Biochemist: A phenylalanine on one of the target's helices nestles against the antibody's first heavy-chain loop. The target is a type II toxin-antitoxin mRNA interferase toxin of the RelE/StbE family, from Pseudobdellovibrionaceae.

Its sequence is: MWDVFEKKSAVKNIDKLPPSILEKYEFWKSVVQVSGTEGLKAFSGFKDHALKGEWKGFRSSYLNDAFRVIYQIERNEVRIFVIDVNHHDYRRK

The starting Fv is: VH: EVQLVESGGGLIQPGGSLRLSCAASGLPFPFYKFSWVRQAPGKGLEWVSVLDPVNNAYYAGSVKGRFTISRDNSKNTLYLQMNSLRAEDTAVYYCARELRKGLLLVWGQGTTVTVSS VL: DIQMTQSPSSLSASVGDRVTITCRASQSIDKYLNWYQQKPGKAPKLLIYAASKLQSGVPSRFSGSGSGTDFTLTISSLQPEDFATYYCQQGYNSPPITFGPGTKVDIK

This is the structural model for those sequences.
Amino acid sequence: MWDVFEKKSAVKNIDKLPPSILEKYEFWKSVVQVSGTEGLKAFSGFKDHALKGEWKGFRSSYLNDAFRVIYQIERNEVRIFVIDVNHHDYRRK
Amino acid sequence: EVQLVESGGGLIQPGGSLRLSCAASGLPFPFYKFSWVRQAPGKGLEWVSVLDPVNNAYYAGSVKGRFTISRDNSKNTLYLQMNSLRAEDTAVYYCARELRKGLLLVWGQGTTVTVSS
Amino acid sequence: DIQMTQSPSSLSASVGDRVTITCRASQSIDKYLNWYQQKPGKAPKLLIYAASKLQSGVPSRFSGSGSGTDFTLTISSLQPEDFATYYCQQGYNSPPITFGPGTKVDIK
Repeated sequence: MWDVFEKKSAVKNIDKLPPSILEKYEFWKSVVQVSGTEGLKAFSGFKDHALKGEWKGFRSSYLNDAFRVIYQIERNEVRIFVIDVNHHDYRRK
Repeated sequence: EVQLVESGGGLIQPGGSLRLSCAASGLPFPFYKFSWVRQAPGKGLEWVSVLDPVNNAYYAGSVKGRFTISRDNSKNTLYLQMNSLRAEDTAVYYCARELRKGLLLVWGQGTTVTVSS
Repeated sequence: DIQMTQSPSSLSASVGDRVTITCRASQSIDKYLNWYQQKPGKAPKLLIYAASKLQSGVPSRFSGSGSGTDFTLTISSLQPEDFATYYCQQGYNSPPITFGPGTKVDIK
């Protein structure tokens, strides 16, 4: 089992998600809890990948075209950092 | 599309046992949280139980010790084992896909349990 | 457990009427309040989540407001398909979740 921790600001953003996106986030979280981040590879729609530049050390998974999960891995812990709900990440990278 | 179909309802005498099933389709079943909600005839909705993806189970006080929620991931099926049934357990039983903060997004059409002599 | 109440328990209204249903929690639930519509013989359907956010596919005549303990569902212009029972539901410290007793909206 993997522990998933959510930053306080991420909790606020997650609680505001439309239900269709919240369902995808909860699925993402369950995959990580059960199988770790390696489990995300079984689901290509997440397009899980390492971030570069100013976000080096963080990872991103797609929930859809508009929504991303930004997270960091620490000693079998995954911390969720939702930076923006309605923006492409190209403006931050 | 996510679909939930309940079955296993019927007429049973007080003290009897019954197992409800909720067959799920259109989702990767092992990774989903599911709830049972019931509705007595002419009454409101009452939460019964929830099972999370790591198999933590929680129960309403009115059913704790008598009902057991479980799943079989190989069959994409959620179960509610109901023992020591009482007349007040008479209801339509719904399964639902539960999201964060108790949000019940997708519901089945329900199965009817009648407990009477 | 958090207790939920609704008012009125039932009402009769005509097509085109503005309908207001209230829901009260026994303690603050912030904005973690959902509204469901149920027609006879059918499963409930989600209308409003997070107190005020409209579920996809729900007509804009439905709206929700409130936070803390007092919440309102409003139907701005009642339509024939809106005659149903409406339930509020809290999930603040889920589990457990708790439903209000329901409000039946009947045709006049």

How should I read the results?

Structural biologist: Every structure and binding outcome is a prediction, untested by experiment. H: and L: mark the antibody's heavy and light chains, each numbered sequentially; unprefixed residues, like that phenylalanine, F27, are the target's. Each step is compared with the working design, the best so far.

Biochemist: What does H:P53V do in CDR-H2?

Structural biologist: It is predicted to bind more tightly and becomes the working design. Proline touches only S30, while valine also reaches Q33 and V34. Its branched side chain probably covers this helix better, although some packing around P18, P19 and L22 is lost.

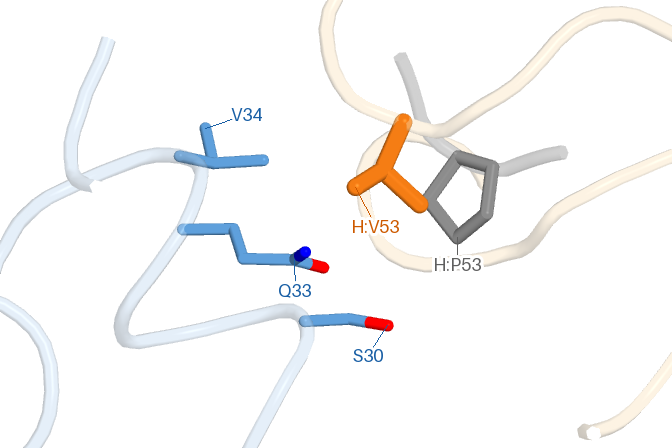
H:P53V beside S30, Q33 and V34, with the old side chain gray, the new orange and target residues blue. Only one of the repeated predictions is pictured each time, with dashes for its possible hydrogen bonds; the text goes by what most predictions agree on, which may be fewer bonds.

Biochemist: And L:K53D, in CDR-L2?

Structural biologist: Predicted binding is weaker, so the change is dropped. Lysine lies against K16 and hydrogen-bonds to its backbone; aspartate makes no lasting contact. It may be too short, and its charge may sit poorly near D15.

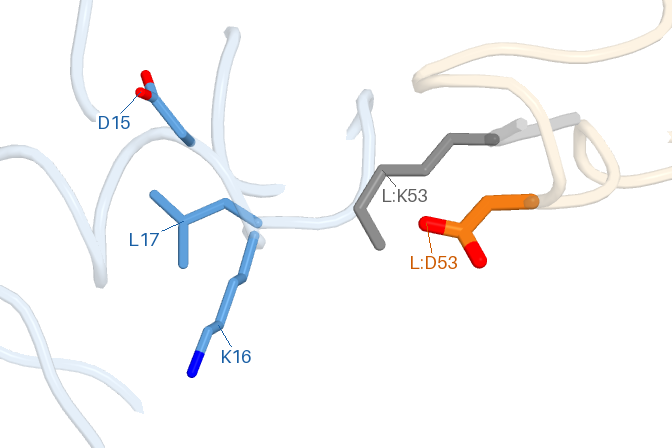
L:K53D with D15, K16 and L17.

Biochemist: What about H:R97G, at the base of CDR-H3?

Structural biologist: That variant is expected to bind more weakly, and arginine stays. Glycine has no side chain to replace the salt bridge to E23, which likely explains the loss.

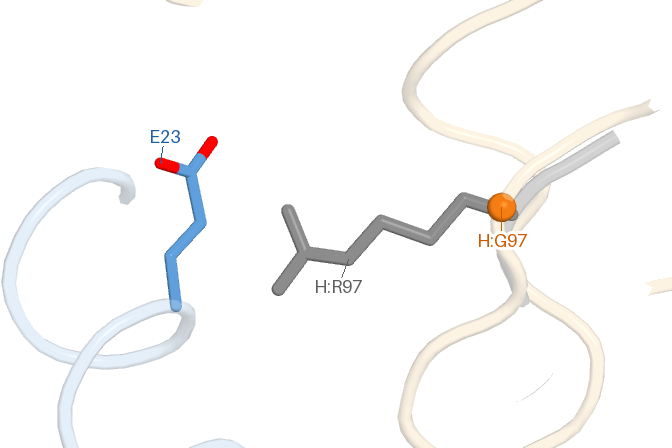
H:R97G with E23.

Biochemist: How does H:P28I fare in CDR-H1?

Structural biologist: Modelled binding tightens, and the change is kept. Proline rests on F27, whereas isoleucine meets F43 in a target loop. That aromatic ring may suit the larger hydrophobic side chain, though contacts around H:L99 and H:R100 shift too.

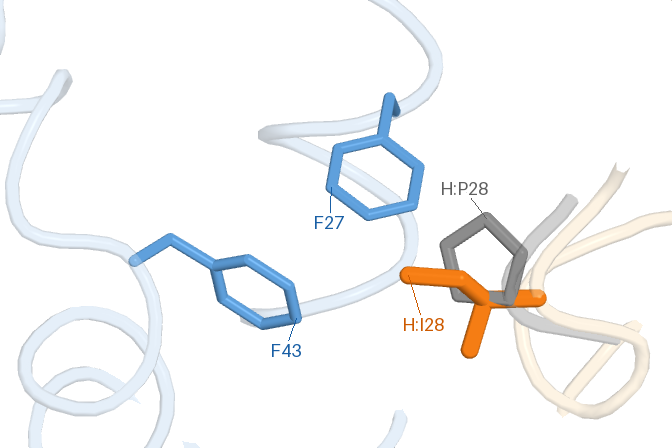
H:P28I with F27 and F43.

Biochemist: Take H:K101N/H:L103I/L:K53I, spanning CDR-H3 and CDR-L2.

Structural biologist: Together they are predicted to bind more tightly, giving a new working design. H:N101 hydrogen-bonds to D15, where lysine had no stable partner. H:I103 only grazes L22, and L:I53 preserves the packing against K16. Meanwhile H:R100 regains its D15 salt bridge, L22 contact and backbone hydrogen bond to E26. No single change can take the credit.

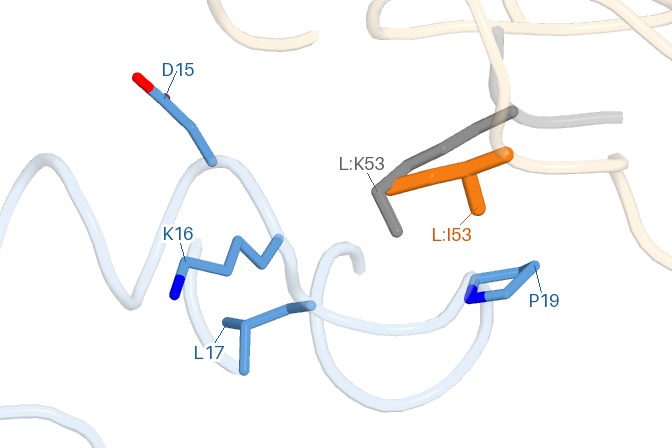
L:K53I with D15, K16, L17 and P19.

Biochemist: What happens with H:R100K, in the middle of CDR-H3?

Structural biologist: It is predicted to bind more weakly and is set aside. Arginine forms salt bridges with E6, D15 and E26 while lying along I14, L22 and E26. Lysine keeps the packing but bridges only to D15. Arginine's broad guanidinium group seems better able to engage several carboxylates at once.

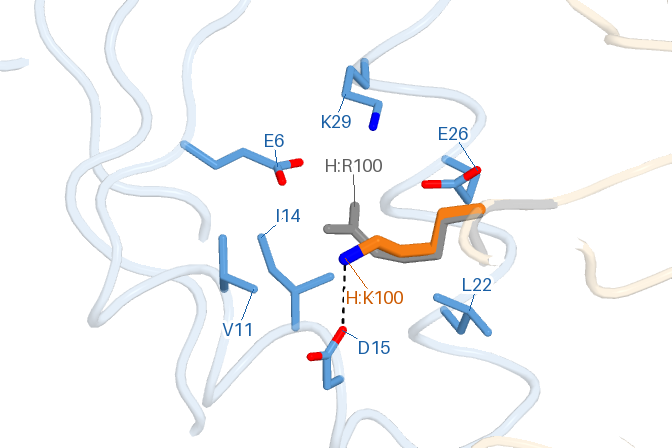
H:R100K among E6, I14, D15, L22 and E26.

Biochemist: And H:P30S/H:L99V/L:L54Y, across CDR-H1, CDR-H3 and CDR-L2?

Structural biologist: Weaker binding is predicted, so none is retained. Before and after, H:30 skims V34, L:54 skims P19, and H:99 rests on L22 and E26. H:R100 loses its backbone hydrogen bond to E26, but the contacts don't reveal which change is responsible.

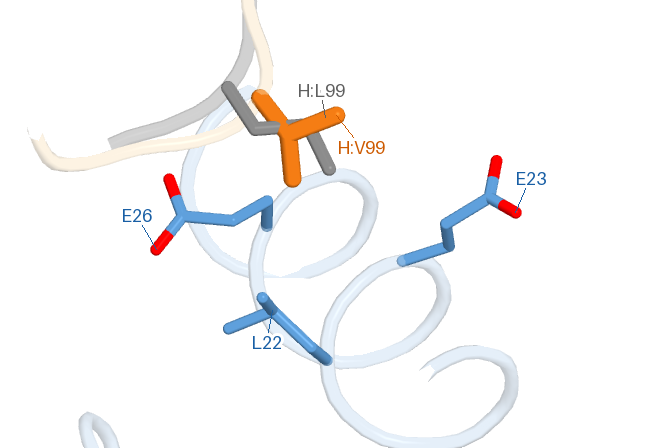
H:L99V with L22, E23 and E26.

Biochemist: Does L:K31S, in CDR-L1, make a difference?

Structural biologist: Predicted binding is about the same, and the working design stands. Neither lysine nor serine holds a contact with the target.

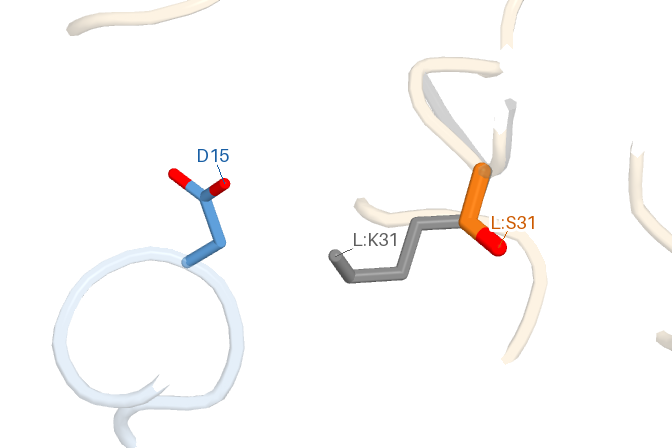
L:K31S with D15.

Biochemist: What about H:E98Q, in CDR-H3?

Structural biologist: Computed binding is essentially unchanged, so glutamate stays. Neither residue engages the target, which probably explains why removing the charge matters so little.

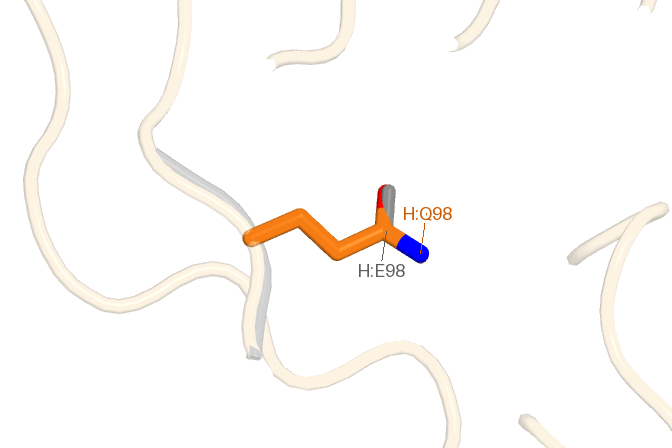
H:E98Q, with no target residue close enough to show.

Biochemist: And H:N101R, further along that loop?

Structural biologist: It is expected to bind about as well, and asparagine remains. The hydrogen bond to D15 gives way to a salt bridge and packing with the same residue. Either polar partner appears adequate, with no clear benefit from the added charge.

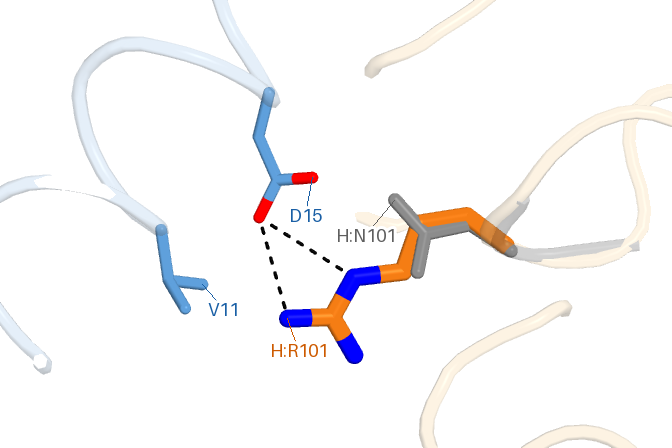
H:N101R with V11 and D15.

Biochemist: How does L:N93G do in CDR-L3?

Structural biologist: The predicted affinity holds level, and the change is not adopted. This position lies away from the target with either residue.

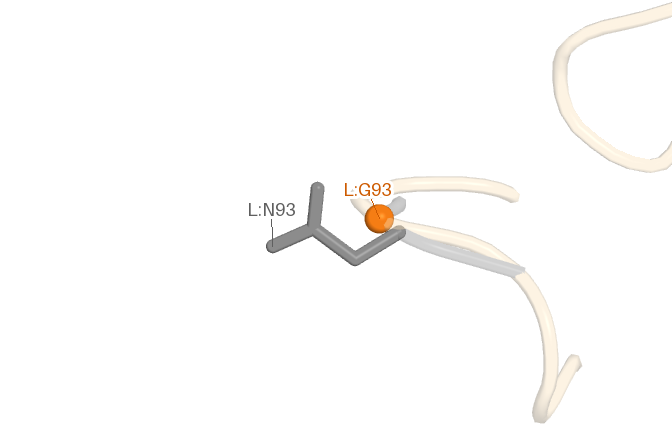
L:N93G, with no target residue near enough to draw.

Biochemist: Consider H:L99T/L:Y32S/L:Y49S, in CDR-H3, CDR-L1 and the light framework.

Structural biologist: The combination is predicted to bind more weakly and is discarded. L:Y32 packs against D15 and hydrogen-bonds to it, while L:Y49 covers P19 and L22 and bonds to the L17 backbone. The serines lose all of this. Threonine only brushes E23 and E26, where leucine rested on L22 and E26, and H:R100 and L:I53 lose contacts too. The smaller side chains probably leave the surface underfilled, though their separate shares are unknown.

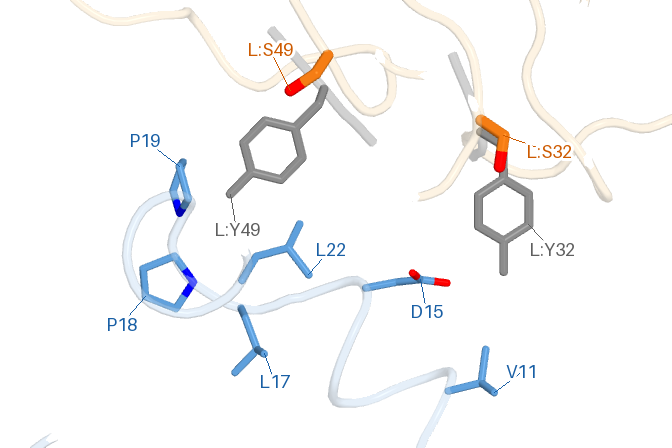
L:Y49S and L:Y32S with D15, L17, P19 and L22.

Biochemist: And L:Y49R on its own?

Structural biologist: Modelled binding stays about even, so tyrosine is retained. Arginine keeps the L22 packing and L17 backbone bond, and adds a bond to the D15 backbone. It gives up P19, however, and H:R100 loses its D15 salt bridge. The gains and losses plausibly cancel.

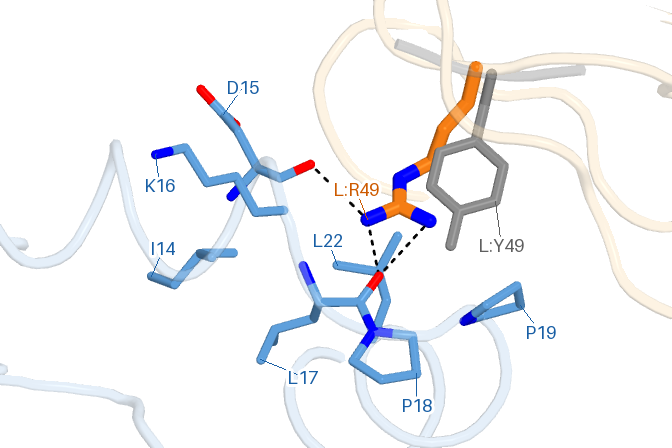
L:Y49R with D15, L17, P19 and L22.

Biochemist: What does H:R100H do?

Structural biologist: It is predicted to bind far more weakly, and arginine stays. Histidine still touches L22 and hydrogen-bonds to E26, but the I14 contact and every salt bridge disappear. Shorter and mostly neutral, it seems unable to span the acidic cluster that lysine partly satisfies.

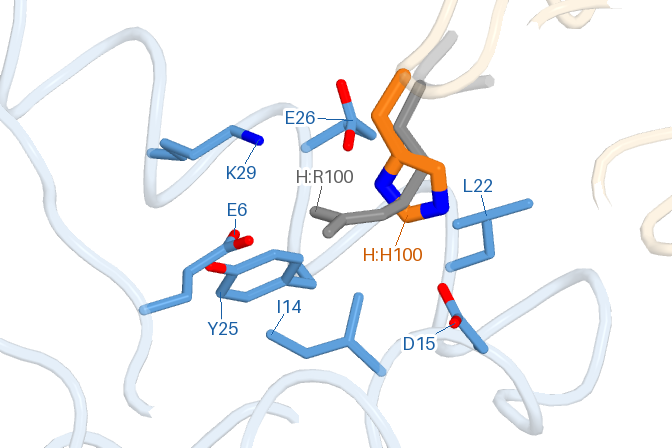
H:R100H among E6, I14, D15, L22 and E26.

Biochemist: How about H:I28F, in CDR-H1?

Structural biologist: There is little difference in predicted binding, so isoleucine remains. Phenylalanine keeps F43 and adds F27, with no evident reward. Reaching F43, which both do and proline does not, may be what counts.

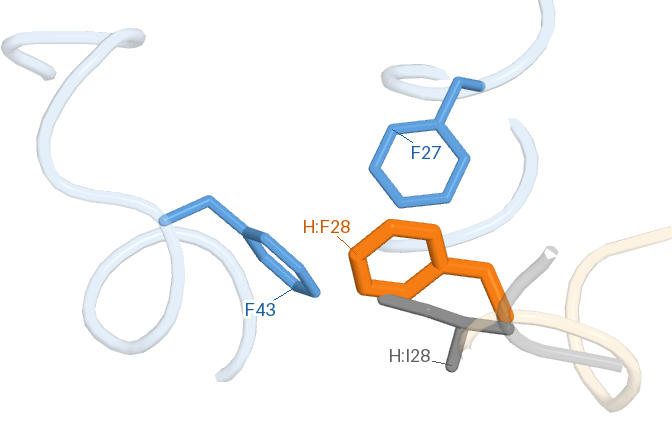
H:I28F with F27 and F43.

Biochemist: And H:F31Y, in the same loop?

Structural biologist: Comparable binding is predicted, leaving the working design as it is. Both rings sit against F27, S30, V31, V34 and F43, and the backbone hydrogen bond to S30 persists. The hydroxyl appears tolerated but finds no new partner.

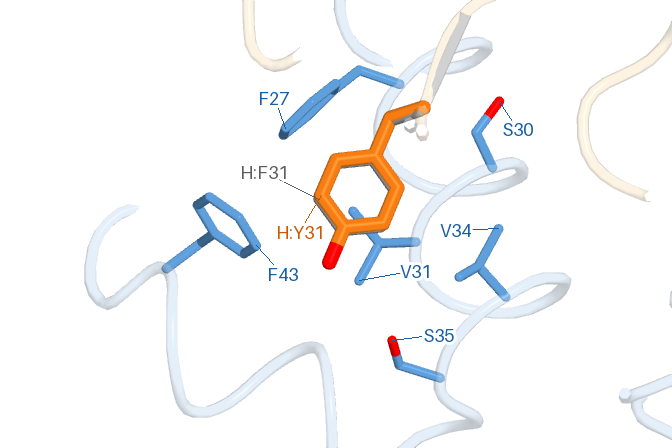
H:F31Y among F27, S30, V31, V34 and F43.

Biochemist: What happens with H:R100Y?

Structural biologist: Predicted binding is much weaker, and the change is rejected. The complex cannot be modelled reliably, so no new contacts can be described. Presumably a bulky, neutral ring cannot replace arginine's links to E6, D15 and E26.

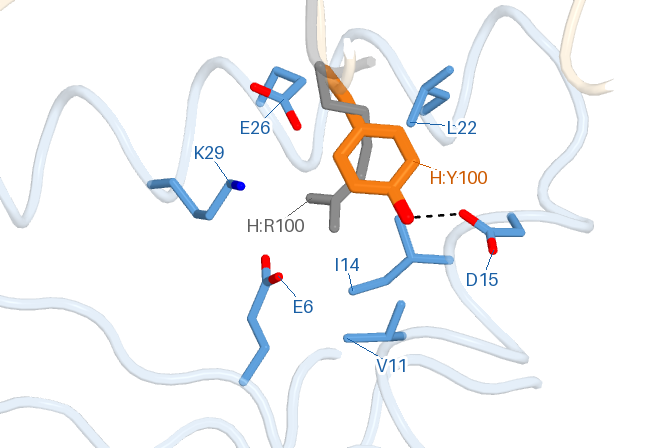
H:R100Y among E6, I14, D15, L22 and E26.

Biochemist: Which design comes out best overall?

Structural biologist: The one carrying H:P28I/H:P53V/H:K101N/H:L103I/L:K53I. It is predicted to bind far more tightly than the starting Fv, with a confidently modelled interface.

Its sequence is: VH: EVQLVESGGGLIQPGGSLRLSCAASGLIFPFYKFSWVRQAPGKGLEWVSVLDVVNNAYYAGSVKGRFTISRDNSKNTLYLQMNSLRAEDTAVYYCARELRNGILLVWGQGTTVTVSS VL: DIQMTQSPSSLSASVGDRVTITCRASQSIDKYLNWYQQKPGKAPKLLIYAASILQSGVPSRFSGSGSGTDFTLTISSLQPEDFATYYCQQGYNSPPITFGPGTKVDIK

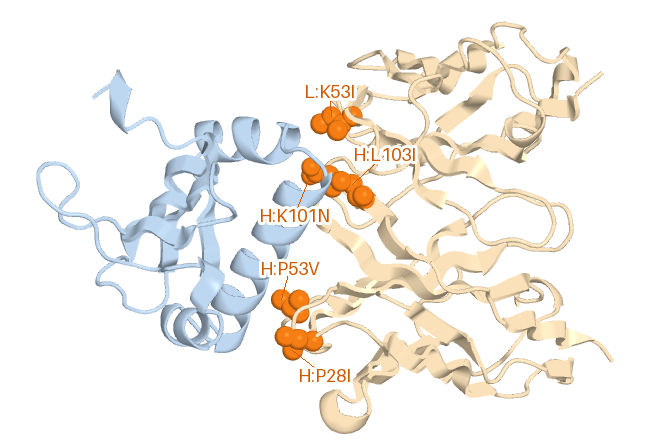
The final complex, with the target pale blue, the binder pale orange and side chains that differ from the start as orange spheres.

Biochemist: So what does this target want from a binder?

Structural biologist: The predictions favor arginine at H:100, reaching E6, D15 and E26, and another at H:97 for E23. On the hydrophobic patch, they favor an aromatic ring at H:31, isoleucine or phenylalanine at H:28 against F43, and valine at H:53 against Q33 and V34, with H:Y32 resting on F27.

Around D15, asparagine or arginine serves at H:101, alongside L:Y32. L:49 accepts tyrosine or arginine, both long enough to touch L22 and bond to the target's backbone. Leucine at H:99 covers L22 and E26, and isoleucine at L:53 meets K16.

The predictions argue against lysine and especially histidine or tyrosine at H:100, glycine at H:97, aspartate at L:53, and shrinking H:99, L:32 and L:49 together. The changes at H:98, L:31 and L:93, which make no lasting contact, offer no predicted gain.